# Fitting a helical minibinder to a DUF4362 domain-containing protein

The site considered here, on a DUF4362 domain-containing protein from Bacillales, poses a mixed chemical problem. It combines exposed aromatic rings, acidic side chains and a loop rich in glycine and serine, so a binder must cover nonpolar surface while compensating polar groups for the water they lose.

Target sequence: MKKYYVAILICIFFISGCQQNQVTPKITYVSGSVQEDYQPSPEDIVNKHGDITNLETFQIFKDNIDHGESDEIRIVTYTEEGDPMIHELLYDGKLIHSTEDTTRDHFGSGSINSISCESLEAEDKAERTDYYLSGCTNQSNGPLVLVIWK

Starting binder, 63 residues: NEAYRKMKKKIMKIIHYRKLRIKRIISEGKQSGDYERARENVIRTIIGLIKEIIEAILEYLNQ

Predicted complex (target, then binder):
């Protein structure tokens, strides 16, 4: 019966994906598990592999920079494993101060990196628009901030 | 035709985000000096990339 074959296949895939012995270190997210949780606030921009919540908040931030008005946003980007990475951008009326916090990323070494940049730029491509910081201290090319797929 | 284009777009996104992740892991590994952890995480990320691509292709073929 096709239904039973599909059910058996799903069970095999689930068991393989689980891999009990491996799972202990991988599924039990580095046990900083509870202490490393982050709950997005309603104003946060949330990016799940290109699915963006609160995109309007990002557009307002861009407009405020264009008009010399200070503003601050937080972009929460999730890794494929579900770990949040926090990118805070503060425009003080002159510079954009960027702080990237990847300390909750189970699959990385974790870091907190801060840099100050002159502008938020867009590179428009056929399939997406890349937003990045430019004119940054000690480097001309700043971090990628957000990708909007077409 | 439409299902094929949807699969291609999905795979393009998968590759894009996995490439960004590898770049970050390598950069953080160089900063921390923990080359072994970085190597392990790069390998894990590549395995996940292959799995996601295969799943996307299988999803298309089962339509």

All structures and changes in binding are computed, and none has been checked by experiment. Each mutant is compared with its parent, the best design up to that point. Mutations always refer to the binder.

## 1. L20I+R21F+R37I

In the binder's first helix, L20 touches target L144, while R21 meets T79 and forms salt bridges with E80, E81 and D105. In the second, R37 hydrogen-bonds to the target backbone at H106 and G108. The mutations likely make the binder far looser in the model, and it cannot be placed reliably. Losing both arginines' polar contacts may be responsible.

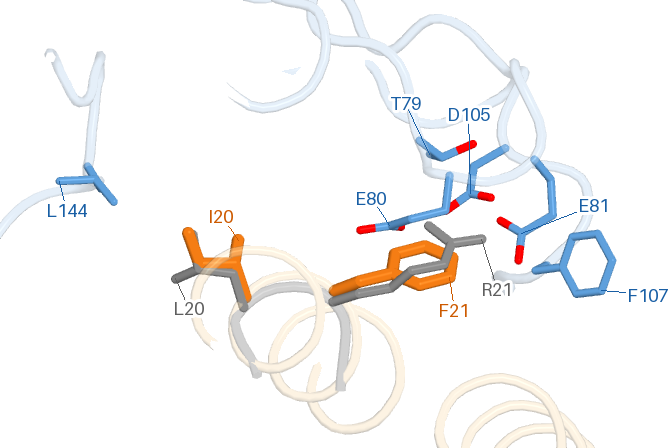
R21F and L20I near target E80, E81, D105 and L144, with old side chains gray, new ones orange and target residues blue. Throughout, dashed lines are the polar contacts of just the one model drawn; the discussion ignores those that don't recur across predictions.

## 2. M12L+K13I+R37K

Binder M12 and K13, in the first helix, rest against target W149, with M12 also reaching E127. Binder R37 bonds to the target loop's backbone. Swapping in these mutations is predicted to give a stronger binder, which becomes the parent. L12 and I13 keep the same partners, and K37 touches and bonds to target G108, while binder Y17 leaves target W149 for N47. Isoleucine may suit the indole better than charged lysine, though no mutation is tested alone.

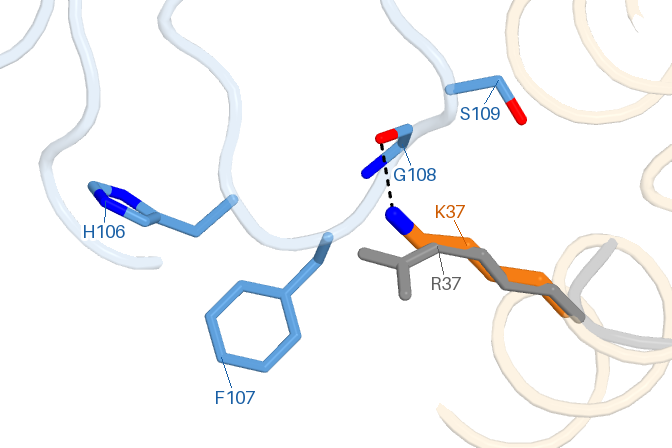
R37K beside target H106, F107, G108 and S109.

## 3. L12K+R18K+R21Y

Binder L12 touches target E127 and W149, R18 pairs with target E80, and R21 engages the whole acidic cluster. According to the structural model, this combination greatly decreases binding, leaving no dependable pose. Placing charge beside the indole while removing it from the acids plausibly disturbs both regions.

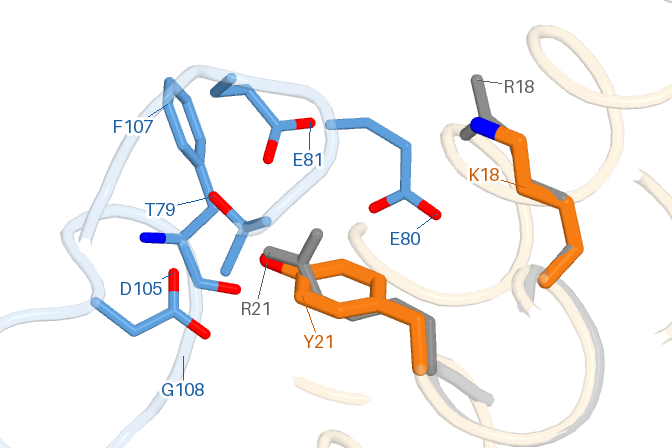
R21Y and R18K near target T79, E80, E81 and D105.

## 4. L12M+L20K+E28Q

Binder L12 and L20 cover target W149 and L144, respectively. Farther along the helix, E28 hydrogen-bonds to target T102, S111 and the backbone of S109 and G110. Per the model, the mutations probably lower affinity sharply, and the interface is unresolved. Methionine merely restores the starting residue, so suspicion falls on the new lysine and the lost carboxylate.

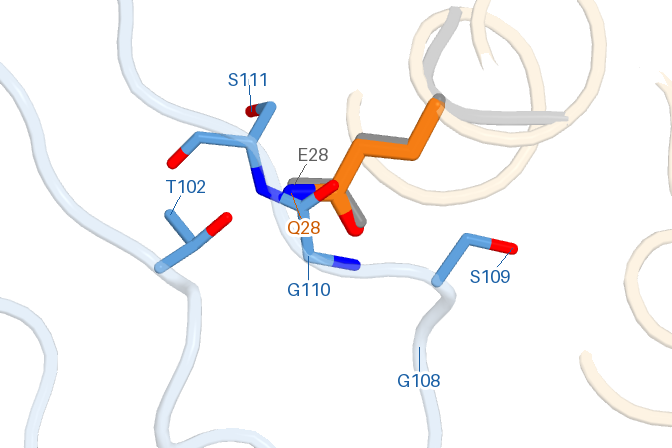
E28Q near target T102, S109, G110 and S111.

## 5. K9L+R21E+K23N

Binder K9 bonds to the backbone of target K150, R21 faces the acids, and K23 has no stable partner. These mutations likely yield a much looser binder, for which the prediction finds no clear placement. A glutamate facing three target carboxylates could well be repelled.

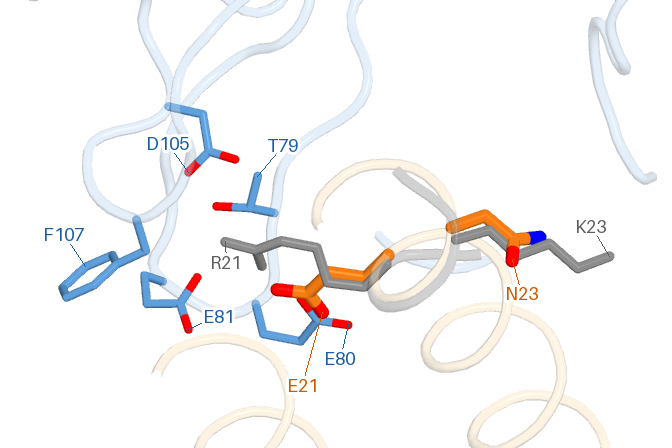
R21E and K23N with target E80, E81 and D105.

## 6. K9V+I13P+D34E

Binder K9 and I13 contact target K150 and W149, while D34, in the binder's loop, grazes target S109. Introducing these mutations is expected to leave a far weaker binder. No trustworthy complex emerges, perhaps because proline, lacking an amide hydrogen, disrupts the first helix.

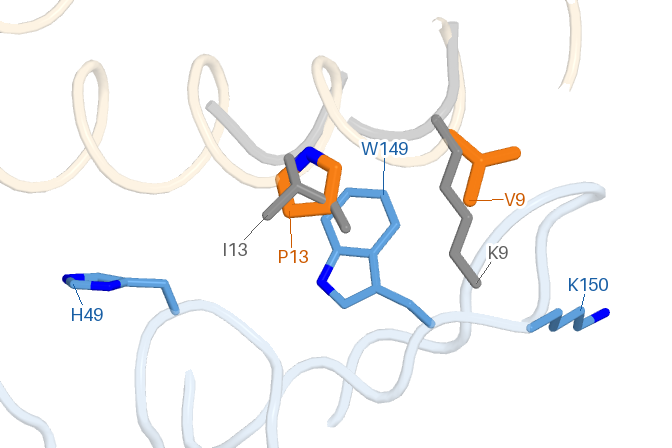
I13P and K9V near target H49, W149 and K150.

## 7. K9E+Q31Y+D34N

Binder K9 and Q31 hydrogen-bond to target K150 and N113, and D34 lies at the interface's edge. In the structural model, the mutations decrease binding severely. The pose is too uncertain to interpret, but charge reversal and a bulky ring could cost both hydrogen bonds.

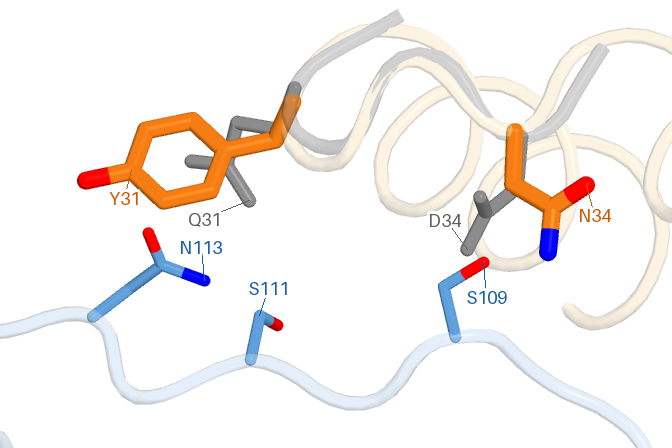
Q31Y and D34N near target S109, S111 and N113.

## 8. Y17H+R21F

Binder Y17 lies against target H49 and G50, bonding to N47 and the G50 backbone. One turn away, R21 holds its salt bridges. Per the model, this pair probably lowers affinity greatly, with no settled docking. Phenylalanine offers the acids no hydrogen-bond donor, although histidine may share the blame.

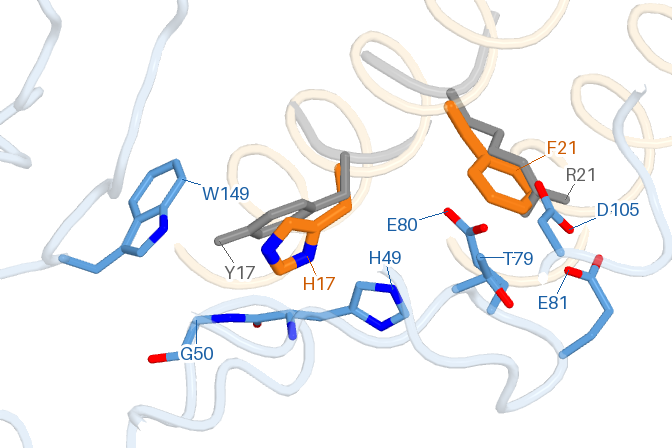
R21F and Y17H near target H49, G50, E80, E81 and D105.

## 9. H16Y+R24N

Binder H16 touches target W149, and R24 lies across target M85 and T102. The mutations likely make the modelled binder looser. The pose shifts: Y16 reaches target R128, V147 and W149, but N24 has no lasting contact. Binder R18 also loses its salt bridge to target E80, and E28 its bond to target T102. These losses apparently outweigh the wider aromatic contact.

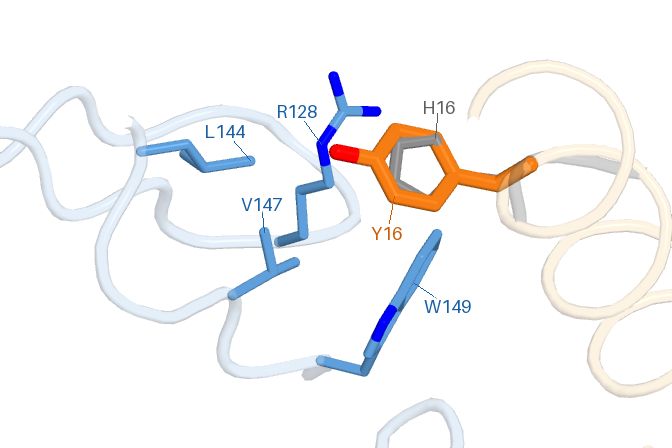
H16Y near target R128, V147 and W149.

## 10. I13F+Y17I+E28T

Binder I13 meets target W149, Y17 sits by target H49 and G50, and E28 grips the glycine- and serine-rich loop. Swapping in these residues is predicted to weaken binding greatly. Their contacts cannot be assigned, but threonine is probably too short to reproduce glutamate's bonds.

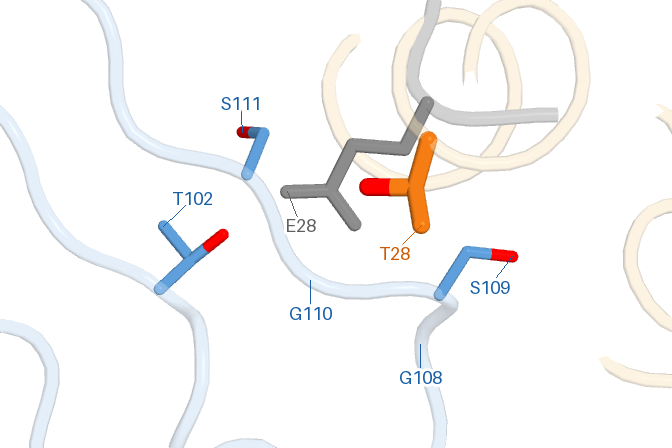
E28T near target T102, S109, G110 and S111.

## 11. E28Q+R44W

Binder E28 bonds to the same loop, and R44, in the second helix, leans on target F107. According to the structural model, the pair strongly decreases binding. The binder shifts, Q28 only brushes target S109, and W44 finds no steady partner. Binder S32 also loses its bond to S109. Glutamine's similar size suggests that this loop prefers a carboxylate, though R44W confounds the comparison.

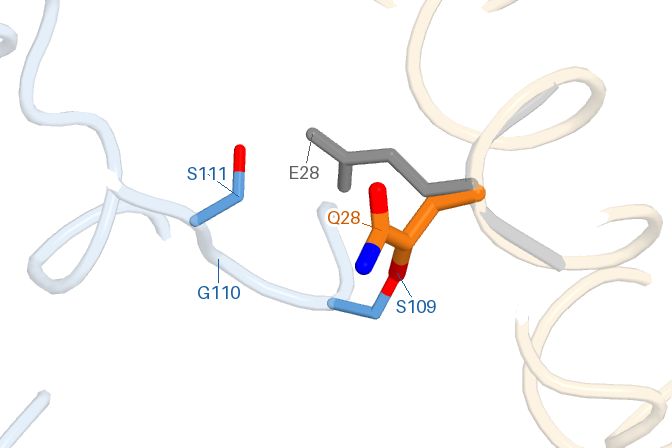
E28Q beside target S109, G110 and S111.

## 12. I13G+Q31E

Binder I13 covers target W149, and Q31 bonds to target N113. Per the model, these mutations probably cause a large drop in affinity, and the binding mode is undefined. Glycine removes the nonpolar side chain and may destabilize the helix; the effect of Q31E cannot be separated.

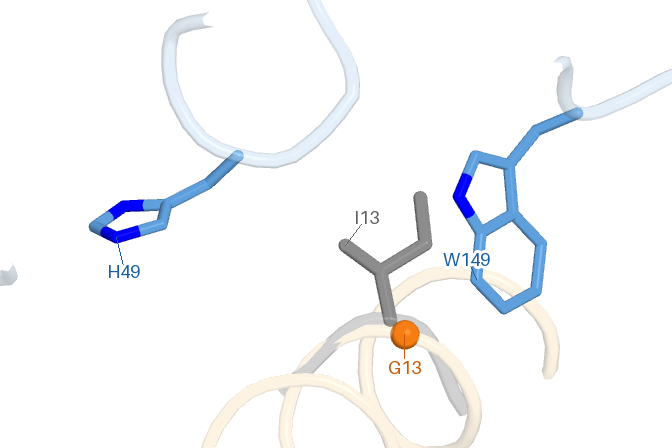
I13G near target H49 and W149.

## 13. Y17P+R21V+K37S

Binder Y17, R21 and K37 contact the target around G50, the acidic cluster and G108, respectively. The mutant is likely far looser by prediction, with no credible pose. A mid-helix proline and a nonpolar valine facing the acids are both plausible causes.

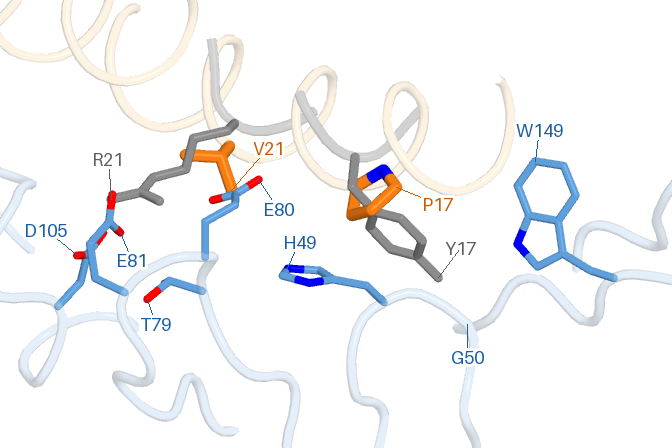
Y17P and R21V near target H49, G50, E80, E81 and D105.

## 14. R18E+R44I

Binder R18 forms a salt bridge with target E80, and R44 touches target F107. These replacements are expected to leave a much weaker binder. I44 still meets F107, but E18 only skims target H49 and E80, and binder R21 loses its own bridge to E80. Charge reversal therefore seems the likelier cause.

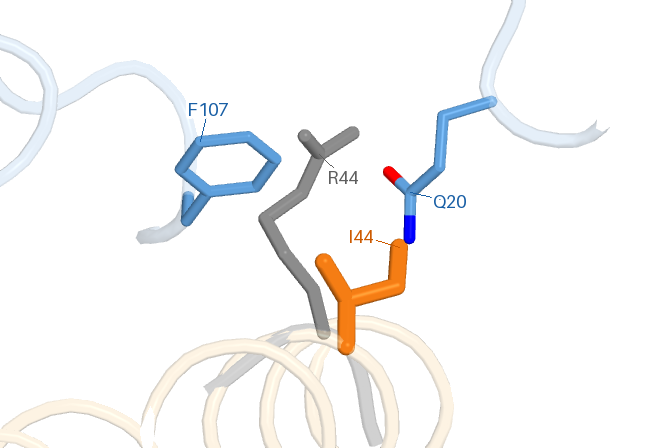
R44I with target Q20 and F107.

## 15. Y17N+N41D

Binder Y17 contacts target N47, H49 and G50, while N41, in the second helix, touches target F107 and bonds to its backbone. According to the structural model, the pair increases binding, and both mutations pass into the parent. N17 makes only glancing contact with target H49 and E80. D41 stays against F107 and bonds to the target G108 backbone as binder K37 loses that bond. Binder R18 gains a bridge to target E81, and R21 and I25 now reach F107. A carboxylate suits backbone amides, so a better fit around this loop may explain the gain.

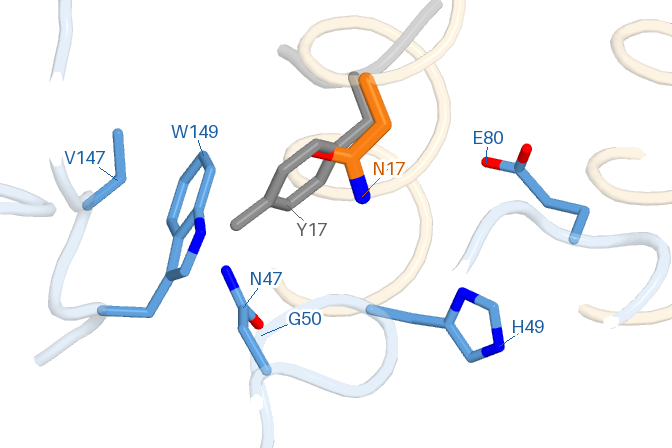
Y17N near target N47, H49, G50 and E80.

## 16. R18Y+R21Q+I54K

Binder R18 and R21 both bridge to target acids, whereas I54, in the second helix, has no persistent target contact. Per the model, the mutations probably reduce affinity steeply, and no reliable interface forms. Removing both positive charges may be too costly, or K54 may disturb the binder's own packing.

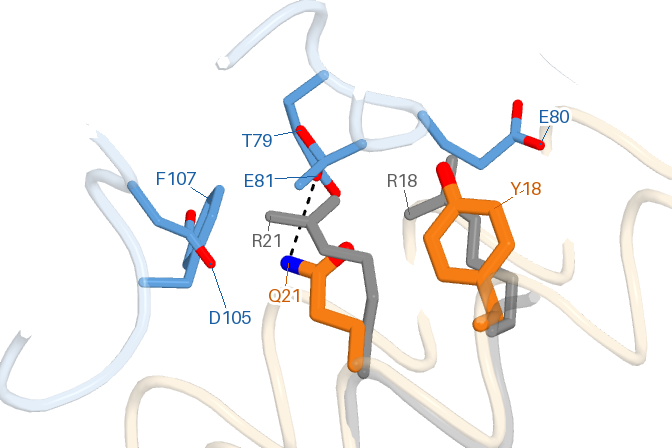
R21Q and R18Y near target E80, E81, D105 and F107.

## 17. K9F+E28L+Q31N

Binder K9 bonds to target K150 and E28 to the target loop, while Q31 now lacks a regular partner. The mutations likely loosen the computed complex greatly, leaving its geometry uncertain. Neither phenylalanine nor leucine can make side-chain hydrogen bonds, which may account for the loss.

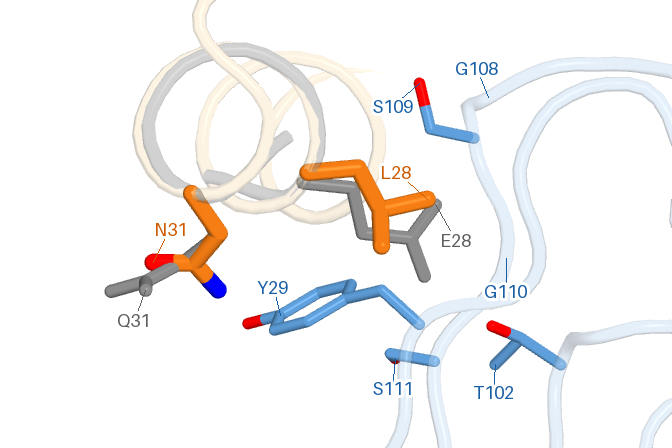
E28L and Q31N near target T102, S109, G110 and S111.

## 18. K9E+R21L+E28Y

Binder K9, R21 and E28 make polar contacts with target K150, the acids and the loop, respectively. Exchanging all three is predicted to leave a far weaker binder. It cannot be docked convincingly, presumably because polar attachments disappear along the length of the first helix.

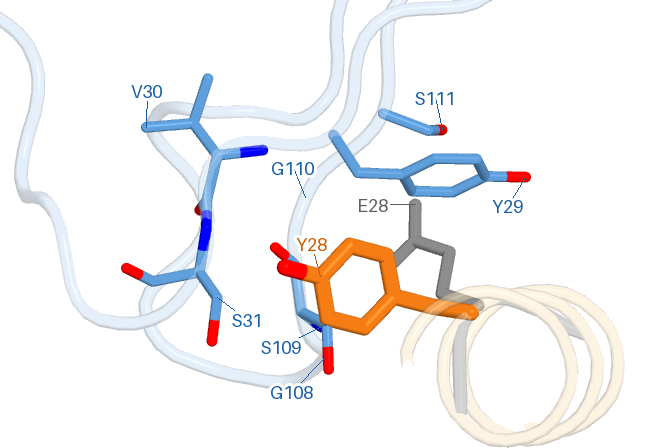
E28Y near target Y29, S109, G110 and S111.

## 19. L20Q+R21Q+E52D

Binder L20 touches target L144, R21 meets T79 and F107 while bridging the acids, and E52, in the second helix, lies near the like charge of target E80. According to the structural model, the mutations increase binding, and all are kept. Q20 retains little contact with L144, and D52 remains near E80. Q21 hydrogen-bonds to target E81, while binder N17 gains a bond to E80. Neutral amides apparently can serve these acids. Unlike mutant 16, which also carries R21Q, this one retains R18 and I54, possibly explaining the difference.

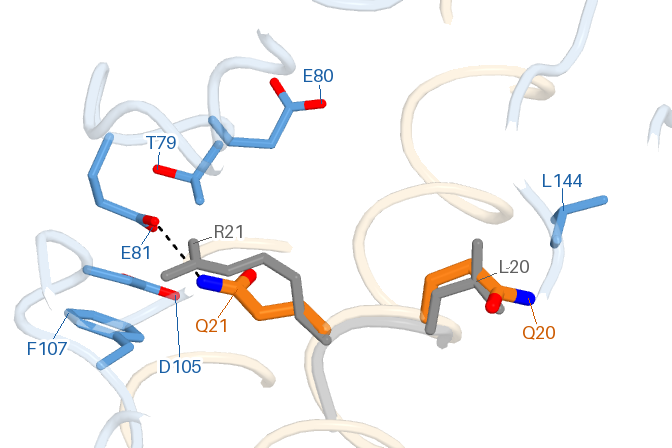
R21Q and L20Q near target E80, E81, D105 and L144.

## What the target asks of a binder

The best design carries M12L+K13I+Y17N+L20Q+R21Q+R37K+N41D+E52D. Its interface is modelled with confidence, and it is predicted to bind far better than the starting design.

Final sequence: NEAYRKMKKKILIIIHNRKQQIKRIISEGKQSGDYEKAREDVIRTIIGLIKDIIEAILEYLNQ

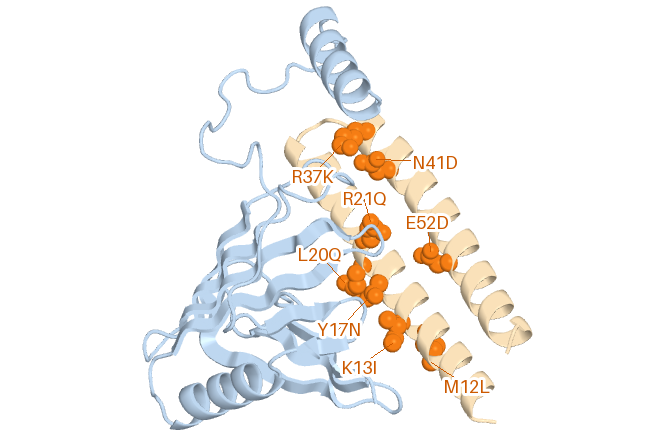
The final complex, with the target pale blue, the binder pale orange and side chains that differ from the start as orange spheres.

The predictions favor a binder that serves three regions, although combined mutations make each individual preference an inference. At target W149, they favor nonpolar side chains at binder positions 12 and 13, alongside H16, with K9 reaching the target K150 backbone. At target E80 and E81, they favor a positive charge at binder position 18, supported by hydrogen-bond donors: asparagine at 17 and arginine or, in a suitable context, glutamine at 21.

Along the target loop from H106 to S111, the favored binder keeps glutamate at 28, since every mutant replacing it fares far worse in the model. Binder D41 and K37 supply further bonds to the backbone, I25 and R44 flank target F107, and the long R24 side chain reaches target M85 and T102.

The predictions disfavor acidic residues at binder positions 18 and 21, aromatic or aliphatic residues at 21, loss of the carboxylate at 28, and proline or glycine within the first helix.